# Reshaping a minibinder against FliW

The starting design was an 85-residue minibinder with three helices and a long loop, set against the flagellar assembly factor FliW from an unclassified Ruminococcus.

Target sequence: MIIKTRDFGEIEIDEKEIVTFKCPVLGFDEFTKYVVLIDESIGENFGWLQSTEESELCFTLANPKLIGDDYKPIINKDFLNAVGGSYDEMWLVAVINEDVSNSKVNLKSPIIINTKEKLGAQAISESPLPVRYQLFSGKESE

Starting binder: GSEERRRELEEALAEEGMSFEDYIEEILDPRGLLQRFVNIIKKGKRRLRILKIPVSDYEPPEDEEYSPSEIRSAKEFKEFVERAQ

Co-folded model of the target and the binder:
Amino acid sequence: MIIKTRDFGEIEIDEKEIVTFKCPVLGFDEFTKYVVLIDESIGENFGWLQSTEESELCFTLANPKLIGDDYKPIINKDFLNAVGGSYDEMWLVAVINEDVSNSKVNLKSPIIINTKEKLGAQAISESPLPVRYQLFSGKESE
Amino acid sequence: GSEERRRELEEALAEEGMSFEDYIEEILDPRGLLQRFVNIIKKGKRRLRILKIPVSDYEPPEDEEYSPSEIRSAKEFKEFVERAQ
Repeated sequence: MIIKTRDFGEIEIDEKEIVTFKCPVLGFDEFTKYVVLIDESIGENFGWLQSTEESELCFTLANPKLIGDDYKPIINKDFLNAVGGSYDEMWLVAVINEDVSNSKVNLKSPIIINTKEKLGAQAISESPLPVRYQLFSGKESE
Repeated sequence: GSEERRRELEEALAEEGMSFEDYIEEILDPRGLLQRFVNIIKKGKRRLRILKIPVSDYEPPEDEEYSPSEIRSAKEFKEFVERAQ
């Protein structure tokens, strides 16, 4: 199918790649159908969660690997059930700033995806985690 | 439910000095800053890869010394942006 997007123009997607969000992105409850877009020129550590229902609705994603192995949010059973019992992908909503060192990621409410069932959810971690964590803060904050 | 998740996020944001509405506007970034940086670097036609393994005719830039897939720090990201300019 062909979808219209604000940032990528018209793109052709396979309908089977559409992820249905049972727990929608907070603030956007009426939109449940998304595709995850990755551009090979930037690699797999960044991407976009693009709505198939609204061309202007798109979130920047960051791979939690960028935070490090210590990032281990506690995802309760309700969110696991919403994605079919387990997930194999996790993404963090990111805000890329013009001054890159000020870019933020949401550690508190990660997006989980079961890529086999094509189900997604924005979870809320039970642990106390920041919503606006400096993406490049660890080794780069001096 | 949805209301409980929103309340928890609002409380966490308030501890960081930010309202839910301001956060929502921030994450919607209508400028698409990451996409703009990528378009500058690509300088040509590229096919986006959907989460699964898509068929792609994308070829990496002739300068293989710099690979965005290796971006892991603010320094590397700044170099990526500067190379694009």

The first helix lay against the target's Leu26, Ile124 and Val131, and the second ran across target Phe28, Val95 and Trp48. The loop paired its backbone with target Val36 and Ile38, while the third helix reached target Phe46, Val100 and Phe136. All structures and effects on binding described here were predicted by computer, not measured in a laboratory.

## Step 1: Phe37 to Tyr, Leu51 to Ser, Glu70 to Thr

The binder received tyrosine in place of Phe37, serine in place of Leu51 and threonine in place of Glu70. The predicted outcome was a gain of affinity, and all three were kept.

On the second helix, Phe37 had only grazed target Ile96. Tyrosine settled against target Ile96 and Val100 and hydrogen-bonded to the backbone of Asn97 and Glu98, plausibly through its added hydroxyl. Ser51 gave up the loop's pairing with target Val36, and Thr70 hardly reached the target. The binder also moved, which further blurred the credit.

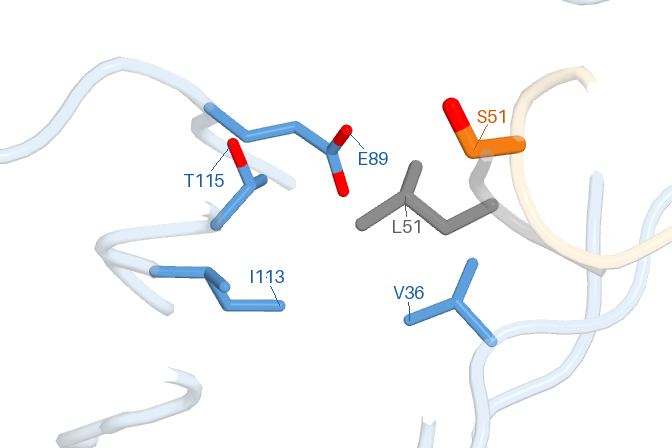
Serine in place of Leu51 near target Val36 and Glu89, with the old side chain gray, the new one orange and target residues blue. Only one of the repeated predictions is pictured each time, with dashes for its possible hydrogen bonds; the discussion ignores those that don't recur across predictions.

## Step 2: Leu48 to Ala, Glu76 to Asn, Phe77 to Tyr

With alanine in place of Leu48, asparagine in place of Glu76 and tyrosine in place of Phe77, predicted binding was much weaker than for the best design so far.

Asn76 turned a repulsion from target Asp99 into a hydrogen bond. However, Ala48 lost leucine's hold on target Phe8 and Asp39, and Tyr77 left the patch formed by target Phe46, Val100 and Phe136. A hydroxyl may be unwelcome on so greasy a surface.

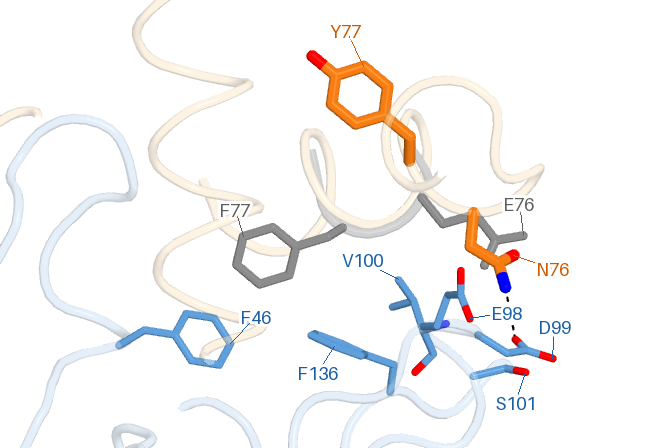
Asparagine in place of Glu76 and tyrosine in place of Phe77, near target Phe46, Asp99, Val100 and Phe136.

## Step 3: Leu28 to Ile, Asp29 to Glu, Tyr37 to Phe

The computed effect of isoleucine in place of Leu28, glutamate in place of Asp29 and phenylalanine in place of Tyr37 was strongly unfavorable.

Ile28 kept target Phe28 and reached Phe59, but positions 28 and 29 both lost their backbone hydrogen bonds to target Arg6. Without the hydroxyl, Phe37 made no lasting contact, and the binder sat differently. This supported a role for the tyrosine without isolating it.

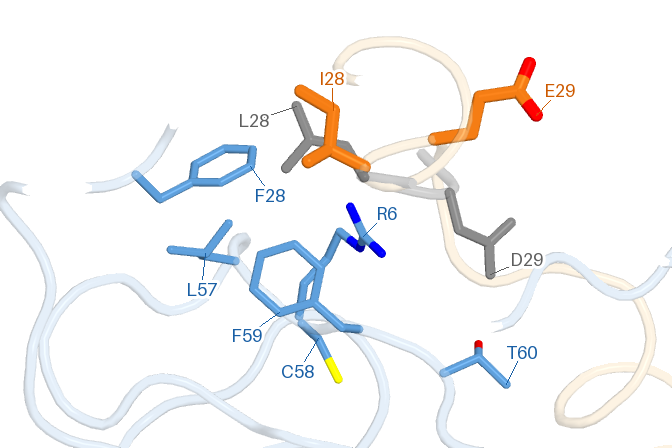
Isoleucine in place of Leu28 and glutamate in place of Asp29, near target Arg6, Phe28 and Phe59.

## Step 4: Leu33 to Met, Gln35 to Asn

The variant with methionine in place of Leu33 and asparagine in place of Gln35 showed better predicted binding and became the best design so far.

Met33 covered target Ile96 and Glu98 much as leucine had, though it let go of Asn97. Asn35 stayed against target Asp7 and Phe8 and added a hydrogen bond to the Asp7 backbone. The shorter amide may simply have fitted that loop better, although neither change was tried alone.

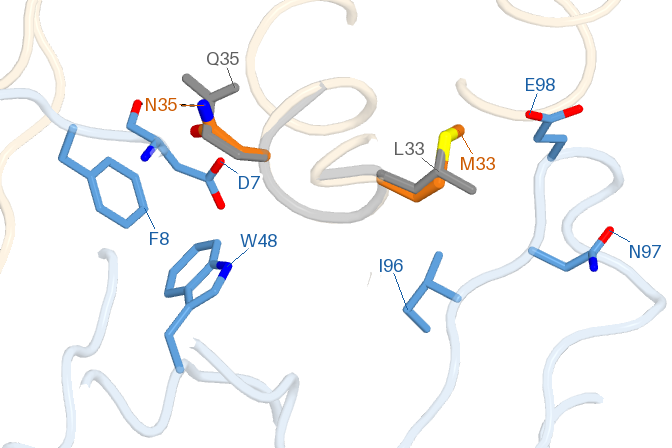
Methionine in place of Leu33 and asparagine in place of Gln35, near target Asp7, Phe8, Ile96 and Glu98.

## Step 5: Arg47 to Lys, Tyr58 to Ile

With lysine in place of Arg47 and isoleucine in place of Tyr58, the binder was expected to hold the target about as before, and neither was kept.

Both loop positions preserved their contacts. Lys47 paired with target Glu40 through the backbone, which needs no guanidinium group, and Ile58 supplied nonpolar surface for target Phe8 as the ring had.

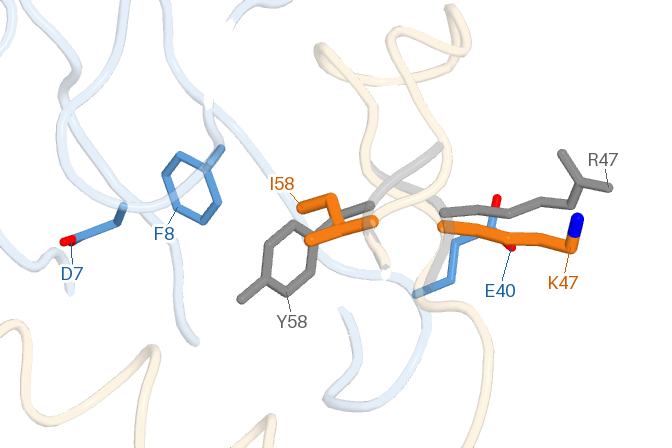
Lysine in place of Arg47 and isoleucine in place of Tyr58, near target Phe8 and Glu40.

## Step 6: Leu13 to Asp, Phe20 to Tyr, Arg49 to Glu

Following aspartate in place of Leu13, tyrosine in place of Phe20 and glutamate in place of Arg49, the target was predicted to be bound far worse than by the best design so far.

Asp13 all but lost leucine's contact with target Val131 and Arg132, and Tyr20 drew back from target Gly27. Glu49 retained the backbone pairing with target Ile38, but salt bridges to Glu40 and Glu44 gave way to a like charge beside Glu40. Any of these could have hurt.

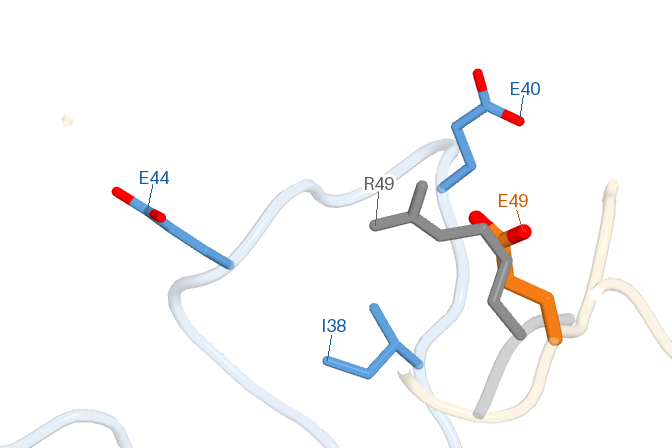
Glutamate in place of Arg49, near target Ile38, Glu40 and Glu44.

## Step 7: Leu13 to Ile, Glu16 to Asp, Glu26 to Phe

For isoleucine in place of Leu13, aspartate in place of Glu16 and phenylalanine in place of Glu26, the prediction was essentially no change in affinity, so none was adopted.

Ile13 still covered target Val131. Asp16 exchanged hydrogen bonds to the target backbone for a salt bridge with target Arg132, while Phe26 surrendered its position's bridge to that arginine and lay against target Val95, Lys104 and Arg132. The trades apparently balanced.

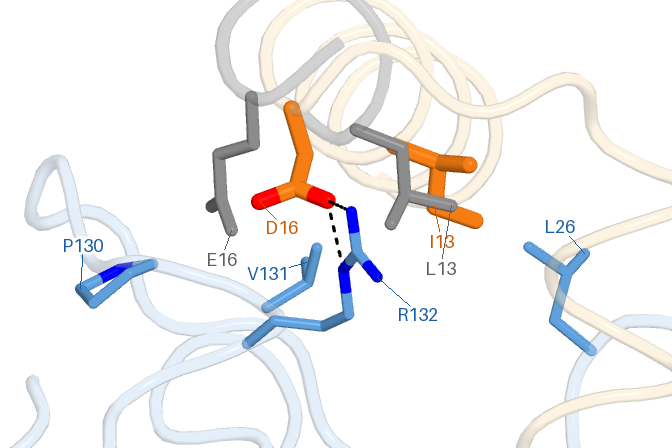
Isoleucine in place of Leu13 and aspartate in place of Glu16, near target Val131 and Arg132.

## Step 8: Leu13 to Ala, Asp29 to Glu

Modelled binding after putting alanine in place of Leu13 and glutamate in place of Asp29 was far weaker.

The complex could not be placed reliably, so the new contacts were unknown. Leu13 had covered target Val131 and Arg132, and the backbone of Asp29 had bonded to target Arg6. Either the lost bulk or the longer acid could have been responsible.

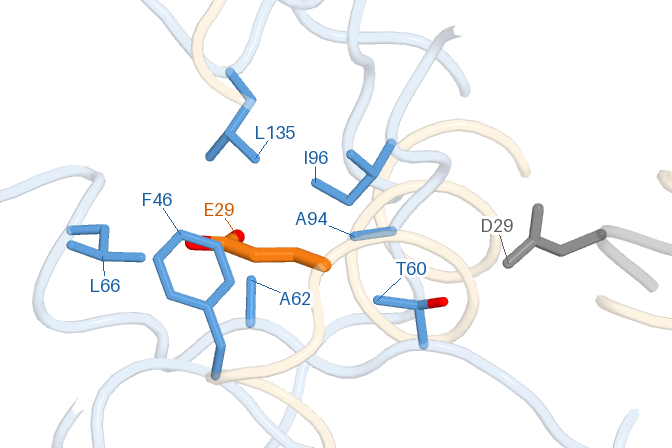
Glutamate in place of Asp29, with the variant laid onto the earlier design's pose and target Phe46, Thr60 and Ile96 among the residues drawn.

## Step 9: Leu28 to Val, Arg47 to Tyr

Valine in place of Leu28 and tyrosine in place of Arg47 had an unfavorable predicted effect.

Val28 preserved leucine's contacts with target Phe28 and Arg6. The visible loss was in the loop, where Tyr47 no longer paired with the backbone of target Glu40. Since lysine had kept that pairing, this acidic stretch may prefer a flexible, basic neighbor.

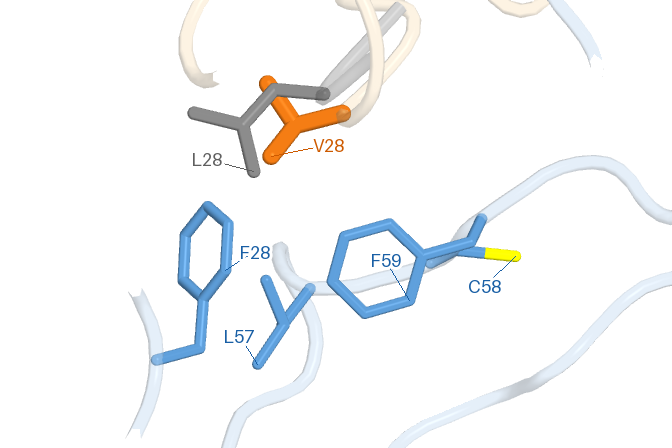
Valine in place of Leu28, near target Phe28 and Phe59.

## Step 10: Leu34 to Met, Val55 to Ala

The variant carrying methionine in place of Leu34 and alanine in place of Val55 showed poorer computed binding.

Met34 added target Phe46 and Ile96 to leucine's partners, Trp48 and Thr60, while Ala55 lost a marginal contact with target Glu12 and Ile13. Binder Tyr37 slipped off target Val100, perhaps nudged by the methionine, but the contacts did not clearly explain the result.

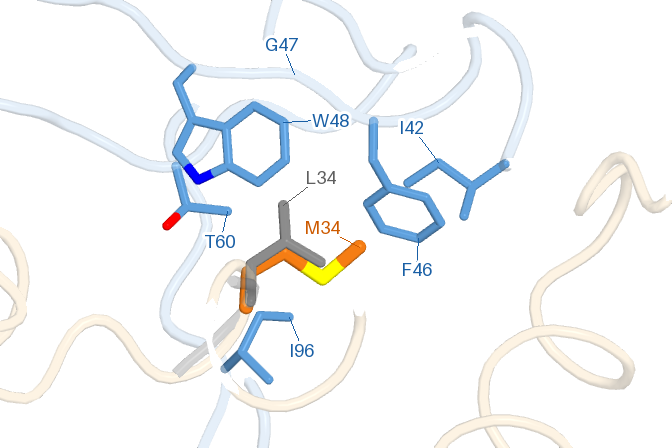
Methionine in place of Leu34, near target Phe46, Trp48, Thr60 and Ile96.

## Step 11: Phe20 to Gly, Val38 to Pro, Ile41 to Ser

With glycine in place of Phe20, proline in place of Val38 and serine in place of Ile41, the binder was predicted to hold the target much less avidly.

Phe20 had rested on target Gly27 and Val38 on target Ile42, which Ile41 also brushed. None of the replacements made a stable contact, and the binder shifted. Glycine and proline both tend to destabilize helices, so the second helix itself probably suffered.

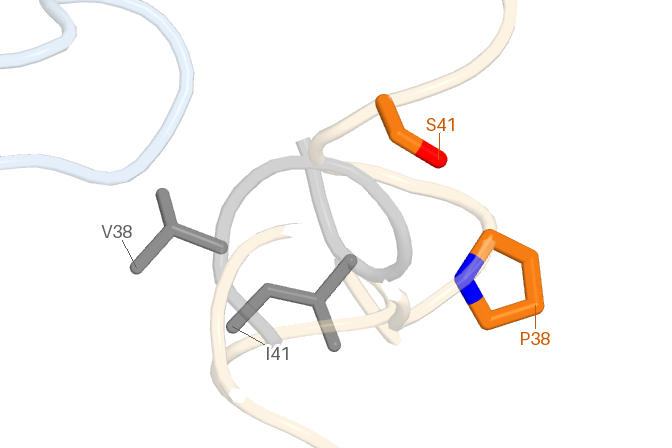
Proline in place of Val38 and serine in place of Ile41, with the old binder laid onto the new pose and no target residue close enough to draw.

## Step 12: Leu13 to Met, Met33 to Ala, Arg46 to Gln

Following methionine in place of Leu13, alanine in place of Met33 and glutamine in place of Arg46, the target was expected to be bound far worse than by the best design so far.

Met13 kept target Val131 but not Arg132, and Ala33 offered target Ile96 less surface. Neutral Gln46 lost the salt bridge to target Asp39, and neighboring Arg47 came unpaired from target Glu40, suggesting that the loop had loosened.

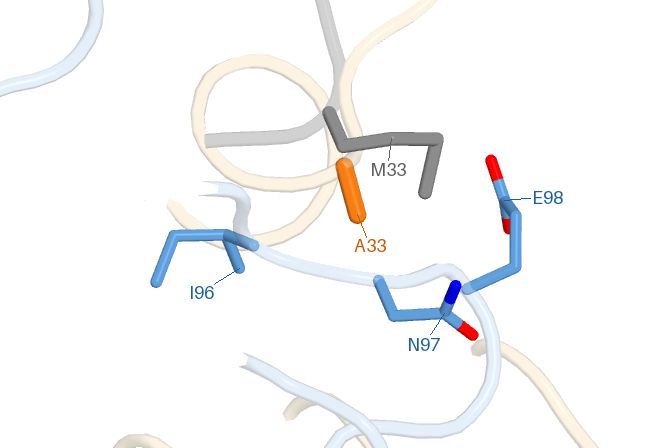
Alanine in place of Met33, near target Ile96, Asn97 and Glu98.

## Step 13: Glu16 to Leu, Pro30 to Asn, Ile50 to Gly

Leucine went in place of Glu16, asparagine in place of Pro30 and glycine in place of Ile50. The predicted outcome was a gain of affinity, and this became the best design so far.

Leu16 leaned on target Arg132, forgoing glutamate's hydrogen bonds to the target backbone, and Gly50 largely gave up isoleucine's contacts with target Ile13, Glu17, Val35 and Leu37. Where proline had only skimmed target Arg6, Asn30 met target Val95, and binder Arg31 gained a hydrogen bond to the backbone of target Glu56, despite approaching the like-charged Arg6. Removing proline may have relaxed the helix, but that remains an inference.

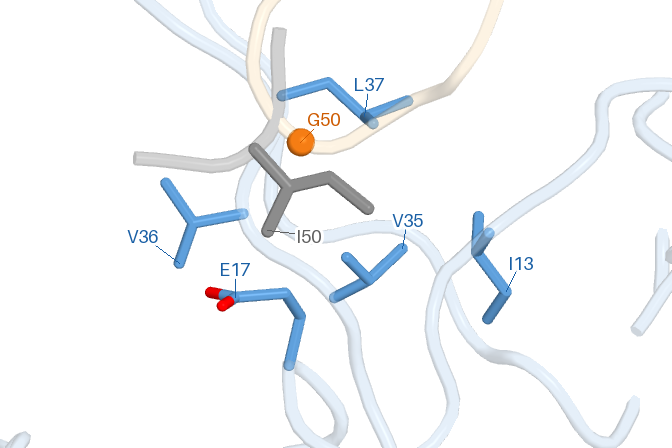
Glycine in place of Ile50, near target Ile13, Glu17, Val35 and Leu37.

## Step 14: Ser2 to Trp, Arg5 to Gln

Predicted binding was weaker with tryptophan in place of Ser2 and glutamine in place of Arg5.

Trp2 reached target Cys23, Leu26 and Phe79 but lost serine's hydrogen bond to target Asp29. Gln5 kept target Phe79 and Ile124 without arginine's bonds to the backbone of Pro24 and Gln122. The large ring apparently could not repay those polar losses.

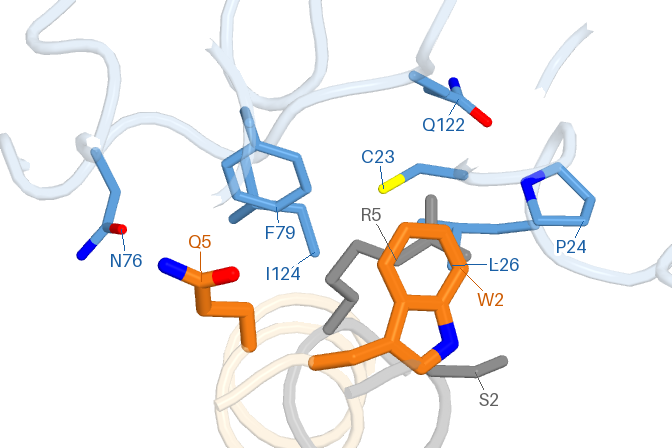
Tryptophan in place of Ser2 and glutamine in place of Arg5, near target Pro24, Leu26, Phe79 and Gln122.

## Step 15: Tyr23 to Lys, Gly32 to Ala

The modelled effect of lysine in place of Tyr23 and alanine in place of Gly32 was strongly unfavorable.

No trustworthy arrangement of the complex emerged. Tyr23 had hydrogen-bonded to target Asn106 and covered Val131, a double role that lysine would struggle to fill. Gly32 had sat near target Arg6 and Asp7, where even a methyl group might crowd.

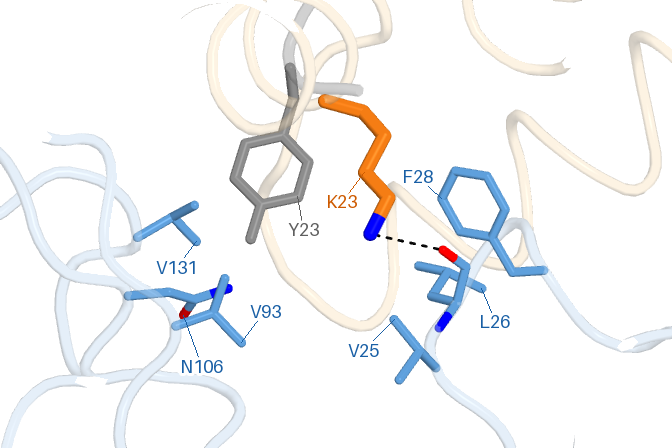
Lysine in place of Tyr23, near target Asn106 and Val131.

## Step 16: Leu9 to Tyr, Tyr37 to Leu, Val81 to Leu

The variant with tyrosine in place of Leu9, leucine in place of Tyr37 and leucine in place of Val81 showed poorer predicted binding.

Tyr9 retained target Leu26 and Val131 and added hydrogen bonds to Asn106, Ser109 and Gln122. Leu81 touched target Ile42 and Phe46 as valine had. Leu37, however, scarcely reached target Ile96 and Val100 and lost tyrosine's hydrogen bonds, making it the likeliest cause.

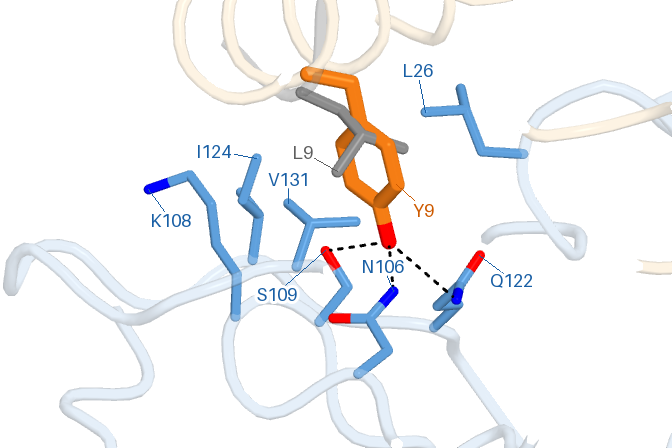
Tyrosine in place of Leu9, near target Leu26, Asn106, Ser109 and Gln122.

## The final design and what FliW wants

The best design overall came from step 13 and carried Leu16, Asn30, Met33, Asn35, Tyr37, Gly50, Ser51 and Thr70. It was predicted to bind far better than the start, with a confidently modelled interface.

Final binder: GSEERRRELEEALAELGMSFEDYIEEILDNRGMLNRYVNIIKKGKRRLRGSKIPVSDYEPPEDEEYSPSTIRSAKEFKEFVERAQ

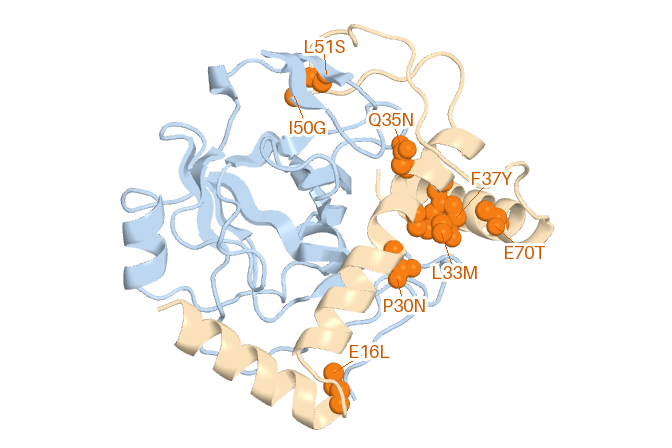
The final complex, with the target pale blue, the binder pale orange and side chains that differ from the start as orange spheres.

Because changes always came in groups, each preference is an inference. The predictions favor tyrosines that both pack and hydrogen-bond, at binder position 37 against the target's Ile96 to Val100 loop and at 23 against target Asn106 and Val131. They favor leucine or isoleucine at 13, leucine at 28 and 34, methionine at 33, and phenylalanine at 20 and 77 to cover the target's nonpolar patches.

Among polar residues, they favor Arg5 and Asn35 for bonding to the target backbone, and basic side chains at 46, 47 and 49 along the target's acidic stretch of Asp39, Glu40 and Glu44. They argue against neutralizing or reversing those charges, and against a small or charged residue at 13, glutamate at 29, proline or added glycine in the second helix, and giving up Tyr37 even when another position gains contacts.